Substitutions in a minibinder designed against the Methanobrevibacter UPF0146 protein mru_1801

Target sequence: MWDDLEEYIENLSNDYSSKNNRKTKIVEIGVGKFQTISDHLRENENIELIMTDIDPANENVVKDDVFNPNMDIYKGADIIFSIRPPGEIQEAIMKIRDEIDCTLIIKPLFNEDLNIKAKGMKLKNYNRASFYIYQKE

Starting binder sequence: NKGEKMKIISEEGSEAEVTEQELKNIIKIMENVGKKAIEMSKKYNGDIFLKEMKEYVKKQVDEYLPYNSEAQVFMYDVLEDIVMSYIYERKKQQ

The site on the target consisted mostly of loop residues, including Met1, Arg84, Leu109, Phe110, Asn111, Asn127 and Arg128, together with helical Trp2 and the strand residues Lys107 and Ser130. The 94-residue binder met it mainly through its third helix, with contributions from its second helix and from Glu12 in a loop. All structures and binding outcomes described here were computed, and none was measured.

Step 1 combined K54Y, Y76W, E80Y and S85D. Binder Lys54 had rested on target Phe110, Tyr76 on Leu109 and Asn111, and Glu80 on Met1 and Phe110; Glu80 also formed a salt bridge with target Lys107, and Ser85 a hydrogen bond with Arg128. Once these were introduced, the binder was predicted to become much weaker. No reliable complex emerged, perhaps because bulky rings crowded the site while a charge pair was lost.

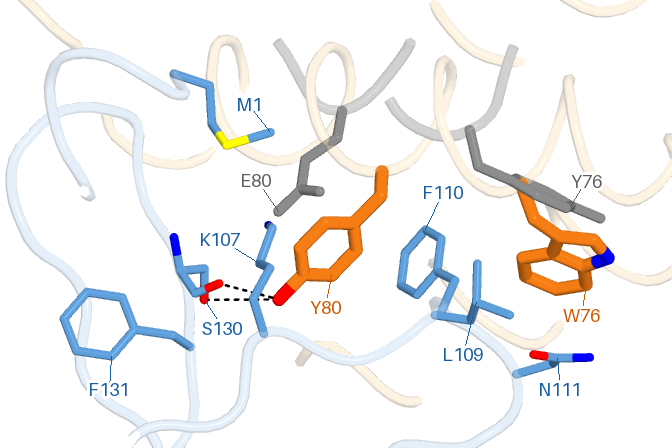
E80Y and Y76W near target Lys107, Leu109 and Phe110, with old side chains gray, new ones orange and target residues blue. In every panel, a dashed line is a polar contact in that particular model; a bond that most other predictions lack is treated as absent in the text.

Step 2 introduced N68P and D81H. Binder Asn68, in a loop, had no steady contact, and Asp81, in the third helix, hydrogen-bonded to the backbone of target Met1. According to the model, the pair greatly increased binding, and both were carried forward. His81 kept the hydrogen bond and added packing against Met1, while Pro68 made no lasting contact. Binder Ser14 gained a hydrogen bond to target Trp2, and Glu70 a salt bridge to Lys33, although binder Glu12, Val73 and Tyr76 each gave up an interaction. The histidine ring may have covered Met1 better, or proline may have stiffened the loop.

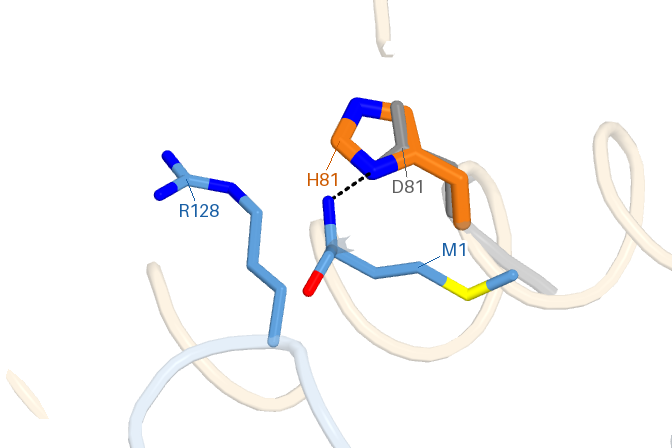
D81H beside target Met1 and Arg128.

Step 3 made G13I, E15V, D77N and E80A. Binder Gly13 and Glu15, in a strand, only grazed the target, whereas Asp77 and Glu80 paired with target Arg84 and Lys107, respectively. On this prediction, the substitutions would make binding much weaker. The variant could not be placed with confidence, plausibly because neither asparagine nor alanine offers a negative charge to those basic partners.

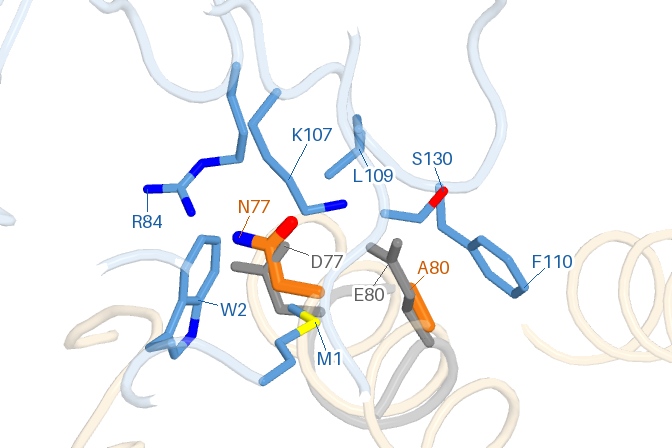
E80A and D77N laid onto the earlier design's pose, near target Arg84 and Lys107.

Step 4 tested E12F, E70Y, D77S and V83A. Binder Glu12 brushed target Met1 and Trp2, Glu70 paired with Lys33, Asp77 paired with Arg84, and Val83 lay against Phe110. The mutant was expected to bind far less avidly than the best design so far. Its placement was uncertain, and lost charge pairing and thinner cover for Phe110 could both have contributed.

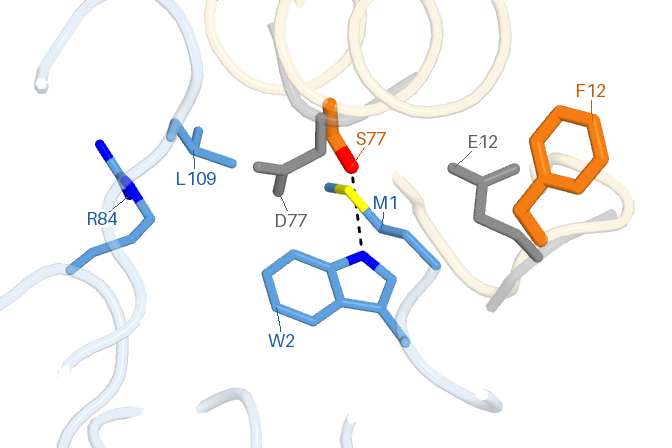
D77S and E12F near target Met1, Trp2 and Arg84.

Step 5 brought together S14P, V57G, D77T and E80A. Binder Ser14 hydrogen-bonded to target Trp2, Val57 touched Phe110, and Asp77 and Glu80 held their salt bridges. The variant's affinity was estimated to be far lower than that of the best design so far. No dependable pose was found. Besides the missing carboxylates, proline in a strand and glycine in a helix may have unsettled the fold.

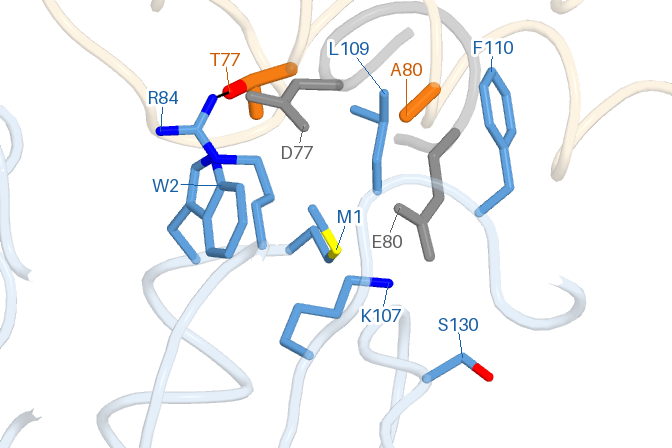
D77T and E80A near target Met1, Arg84 and Lys107.

Step 6 comprised K54M, Y76T, E80V and E89F. Binder Lys54, Tyr76 and Glu80 all touched target Phe110, with Glu80 also bridging to Lys107 and Glu89 to Arg128. Between this variant and the best design so far, the predicted better binder was the latter, by a wide margin. The complex was poorly defined. Nonpolar side chains could not replace the charge pairs, and threonine was probably too short to cover what tyrosine had.

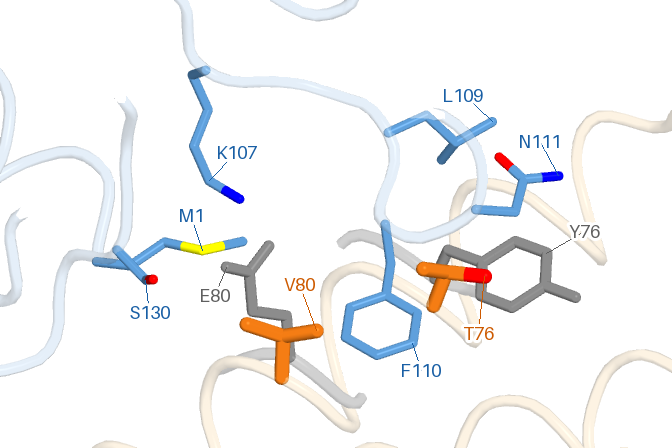
E80V and Y76T near target Lys107, Leu109 and Phe110.

Step 7 paired E80D with S85E. Binder Glu80 lay against target Met1 and Phe110 while bridging to Lys107, and Ser85 hydrogen-bonded to Arg128. With these in place, the binder became weaker in the model. Asp80 kept the same partners, Glu85 formed a salt bridge with Arg128, and binder Met84 reached target Asn125 and Ser130, but binder Glu70 parted from Lys33. The shorter acid at position 80 may have shifted the helix, though either substitution could have been responsible.

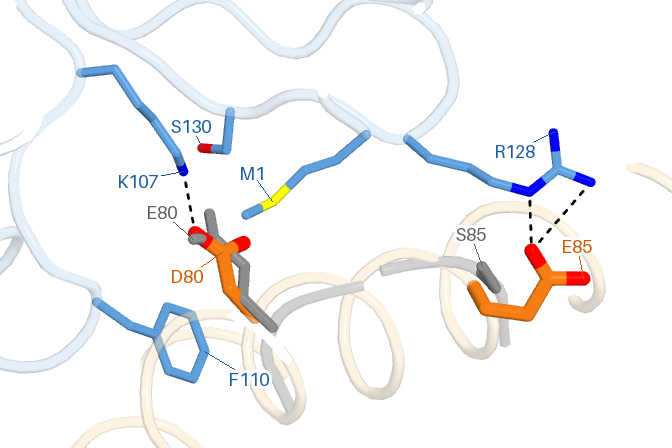
E80D and S85E near target Lys107, Phe110 and Arg128.

Step 8 introduced L50Y, Y76R, E80K and Y88F. Binder Leu50 touched target Phe110, Tyr76 spanned Leu109 to Asn111, Glu80 paired with Lys107, and Tyr88 rested on Asn127 and Arg128. The model indicated that the set sharply decreased binding. It gave no trustworthy arrangement, and a lysine facing target Lys107 would be expected to turn attraction into repulsion.

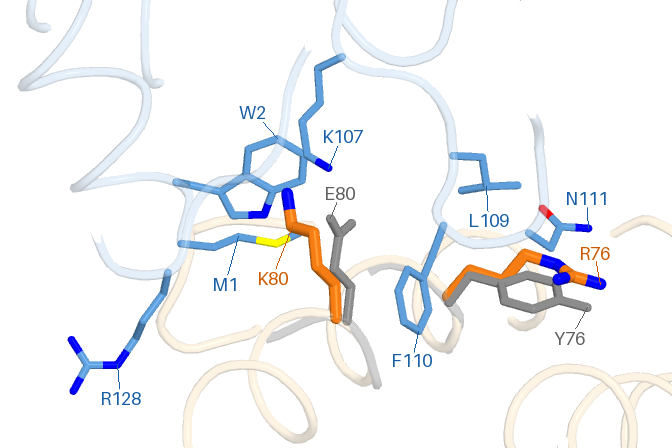
E80K and Y76R laid onto the earlier design's pose, near target Lys107, Phe110 and Asn111.

Step 9 made E12R, E15L, Y76W and M84V. Binder Glu12 and Glu15 were marginal to the interface, Tyr76 covered target Leu109 to Asn111, and Met84 lay on Arg128. These substitutions were predicted to make binding much weaker. The binder found no settled position even though the main bridging acids remained. Tryptophan may have fitted poorly, or valine, which is unfavorable in helices, may have disturbed the third helix.

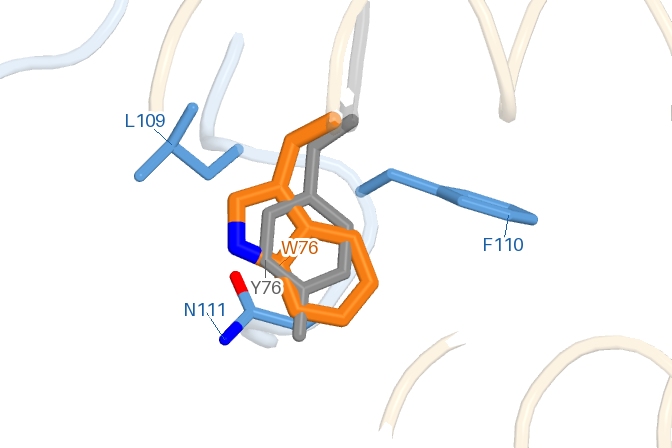
Y76W beside target Leu109, Phe110 and Asn111.

Step 10 combined L50F, V73T, E80D and H81F. Binder Leu50 touched target Phe110, Val73 touched Arg84, Glu80 paired with Lys107, and His81 hydrogen-bonded to the Met1 backbone. The mutant was expected to bind less avidly than the best design so far. The first three positions kept their partners. Phe81 lay against target Met1 and Arg128 but could not make the hydrogen bond, and binder Asp77 lost touch with Met1, so a looser hold on the target's N-terminus was one possible cause.

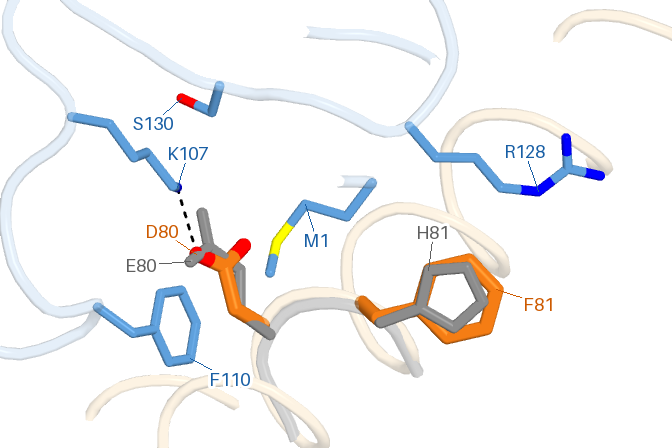
E80D and H81F near target Met1, Lys107 and Arg128.

Step 11 tested K35E, E39A, L79H and M84Q. Binder Lys35 and Glu39, in the first helix, had no persistent contacts; Leu79 skimmed target Phe110, and Met84 lay on Arg128. The variant's affinity was estimated to be higher than that of the best design so far, and all four were carried forward. His79 and Gln84 kept the same neighbors, binder Tyr76 regained its hydrogen bond to target Asn111, and binder Val57 left Phe110. Polar glutamine may suit the charged Arg128, but the contacts did not single out a cause.

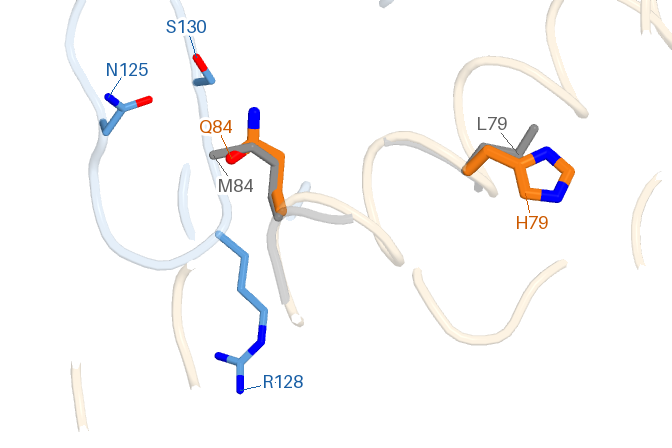
M84Q and L79H near target Asn125, Arg128 and Ser130.

Step 12 paired E12L with E89P. Binder Glu12 grazed target Met1 and Trp2, and Glu89 formed a salt bridge with Arg128. Of the two designs, the best so far was the better predicted binder by a large margin. Leu12 remained peripheral, Pro89 hardly reached Arg128, and binder Tyr88 moved from Arg128 toward target Asn125, while binder His81 came to touch Arg128. Proline probably distorted the helix as well as removing the charge.

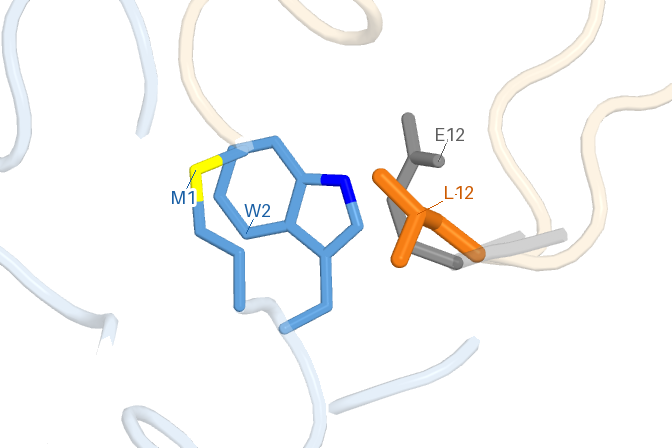
E12L beside target Met1 and Trp2.

Step 13 introduced G13A and L50R. Binder Gly13 lay at the fringe of target Trp2 and Phe34, and Leu50, in the second helix, rested on Phe110. Once both were introduced, the binder was predicted to become much weaker. Arg50 still touched Phe110, and Ala13 brushed only Phe34. These small contact changes did not explain the drop, though a charge in the nonpolar patch or strain at the former glycine might.

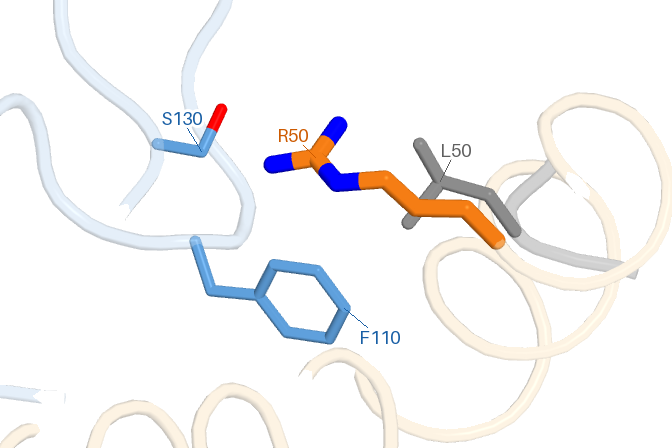
L50R near target Phe110 and Ser130.

Step 14 made Y88S and E89W. Binder Tyr88 lay against target Asn127 and Arg128, and Glu89 paired with Arg128. According to the model, the pair greatly decreased binding. No convincing complex remained, suggesting that this end of the helix relied on the aromatic ring, the acid, or both.

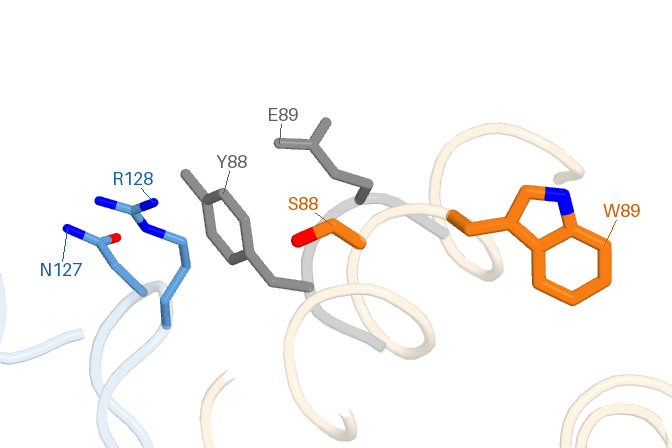
Y88S and E89W beside target Asn127 and Arg128.

Step 15 comprised E12R, K54R, Y76F and Y88F. Binder Glu12 was peripheral, Lys54 touched target Phe110 and now bridged to Asp113, Tyr76 hydrogen-bonded to Asn111, and Tyr88 lay on Asn127 and Arg128. On this prediction, the set would make binding far weaker. The pose was unreliable despite three conservative replacements. The missing tyrosine hydroxyls or the charge reversal at position 12, also present in step 9, may have mattered.

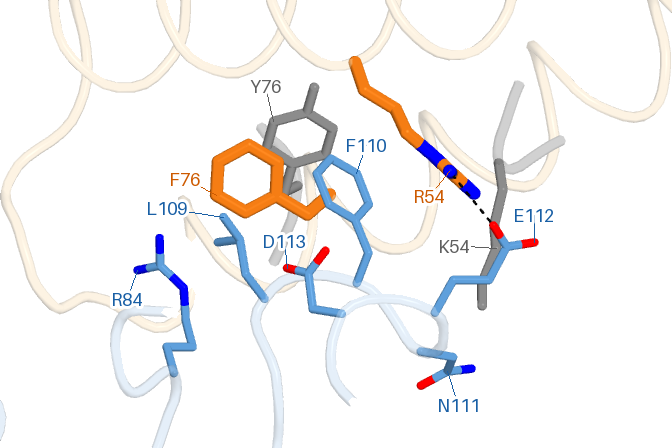
Y76F and K54R near target Phe110, Asn111 and Asp113.

Step 16 combined D77S, H79F, E80M and H81F. Binder Asp77 and Glu80 paired with target Arg84 and Lys107, His79 skimmed Phe110, and His81 hydrogen-bonded to Met1. The mutant was expected to bind much less avidly than the best design so far. It could not be positioned reliably, which suggested that added nonpolar surface was no substitute for these polar interactions.

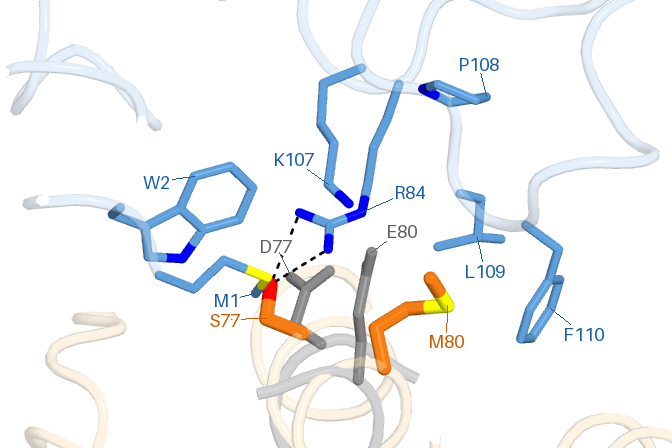
E80M and D77S near target Arg84, Lys107 and Phe110.

Step 17 tested E12Q, E70D, D77N and E80Y. Binder Glu12 grazed the target's N-terminus, while Glu70, Asp77 and Glu80 paired with target Lys33, Arg84 and Lys107, respectively. The variant's estimated affinity was far below that of the best design so far. The binding mode was again unresolved, consistent with a need for negative charge in the middle of the helix.

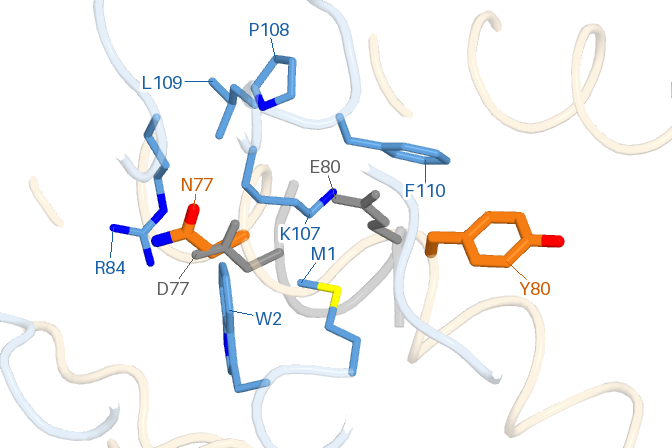
D77N and E80Y laid onto the earlier design's pose, near target Arg84 and Lys107.

Step 18 paired E70Q with E80D. Binder Glu70 bridged to target Lys33, and Glu80 to Lys107. Of this variant and the best design so far, the model favored the latter. Gln70 made no steady contact, Asp80 kept its partners, binder His79 settled against target Phe110, and binder Asp77 left Met1. As in steps 7 and 10, aspartate seemed to preserve the pose while fitting less well, although the lost Lys33 pairing could also have accounted for the decline.

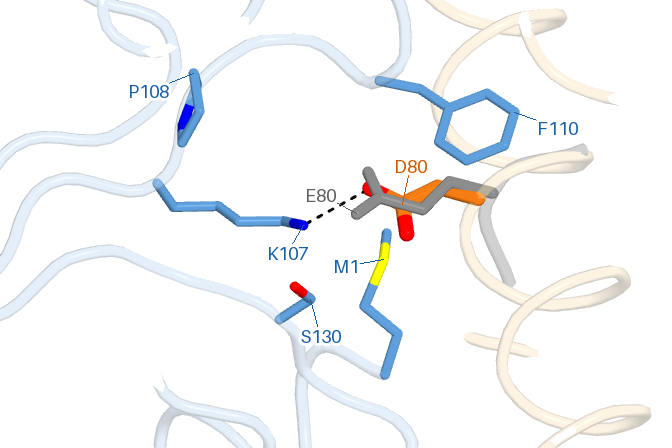
E80D near target Met1, Lys107 and Phe110.

Step 19 introduced E17R and Y76M. Binder Glu17, in a strand, lay just within reach of target Lys33, and Tyr76 covered Leu109 to Asn111, hydrogen-bonding to the latter. With both introduced, the binder was predicted to become weaker. Met76 kept the packing but lost the hydrogen bond, and Arg17 placed a positive charge near Lys33. Either could have been costly.

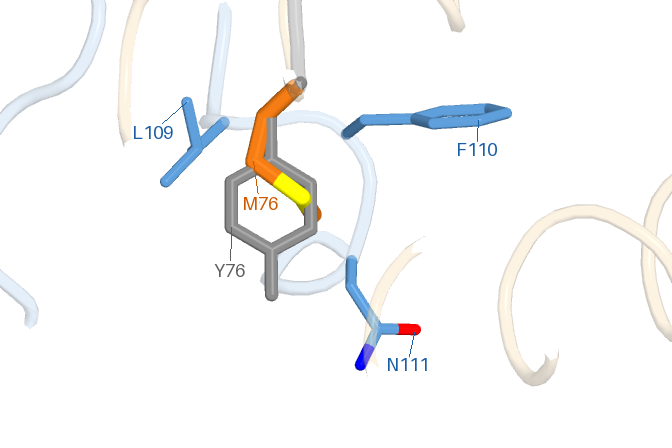
Y76M beside target Leu109, Phe110 and Asn111.

The best design overall was that of step 11, carrying K35E, E39A, N68P, L79H, D81H and M84Q. It was predicted to bind far better than the starting design, with a confidently modelled interface.

Final binder sequence: NKGEKMKIISEEGSEAEVTEQELKNIIKIMENVGEKAIAMSKKYNGDIFLKEMKEYVKKQVDEYLPYPSEAQVFMYDVHEHIVQSYIYERKKQQ

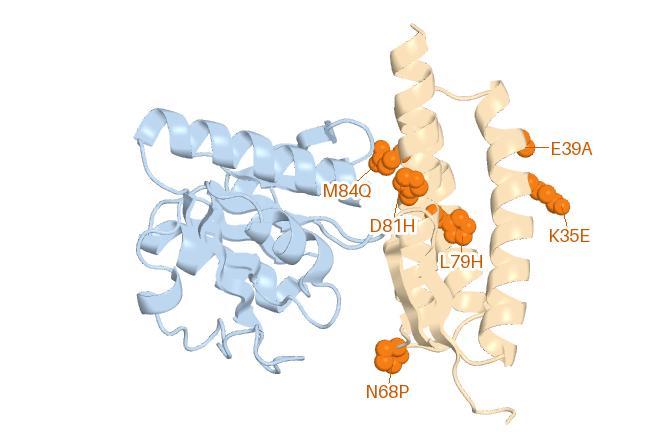
The final complex, with the target pale blue, the binder pale orange and side chains that differ from the start shown as orange spheres.

The predictions favored a binder helix that presented acids to the target's basic residues: Glu70 to Lys33, Asp77 to Arg84, Glu80 to Lys107 and Glu89 to Arg128. Every variant lacking an acid at position 77 or 80 lost a reliable pose, and glutamate appeared preferable to aspartate at 80. Around target Phe110, they favored nonpolar packing from binder Leu50, Val83 and the stem of Lys54, with Tyr76 supplying both a broad ring and a hydrogen bond to Asn111. Target Met1 was best served by binder His81, which could both pack and hydrogen-bond, and Arg128 by polar Gln84 and Ser85 alongside aromatic Tyr88. The predictions argued against neutralizing or reversing the bridging acids, replacing the tyrosines, putting a charge at position 50, or placing proline or glycine within the contacting helices. Because substitutions were always made in groups, these preferences for individual positions remained inferences.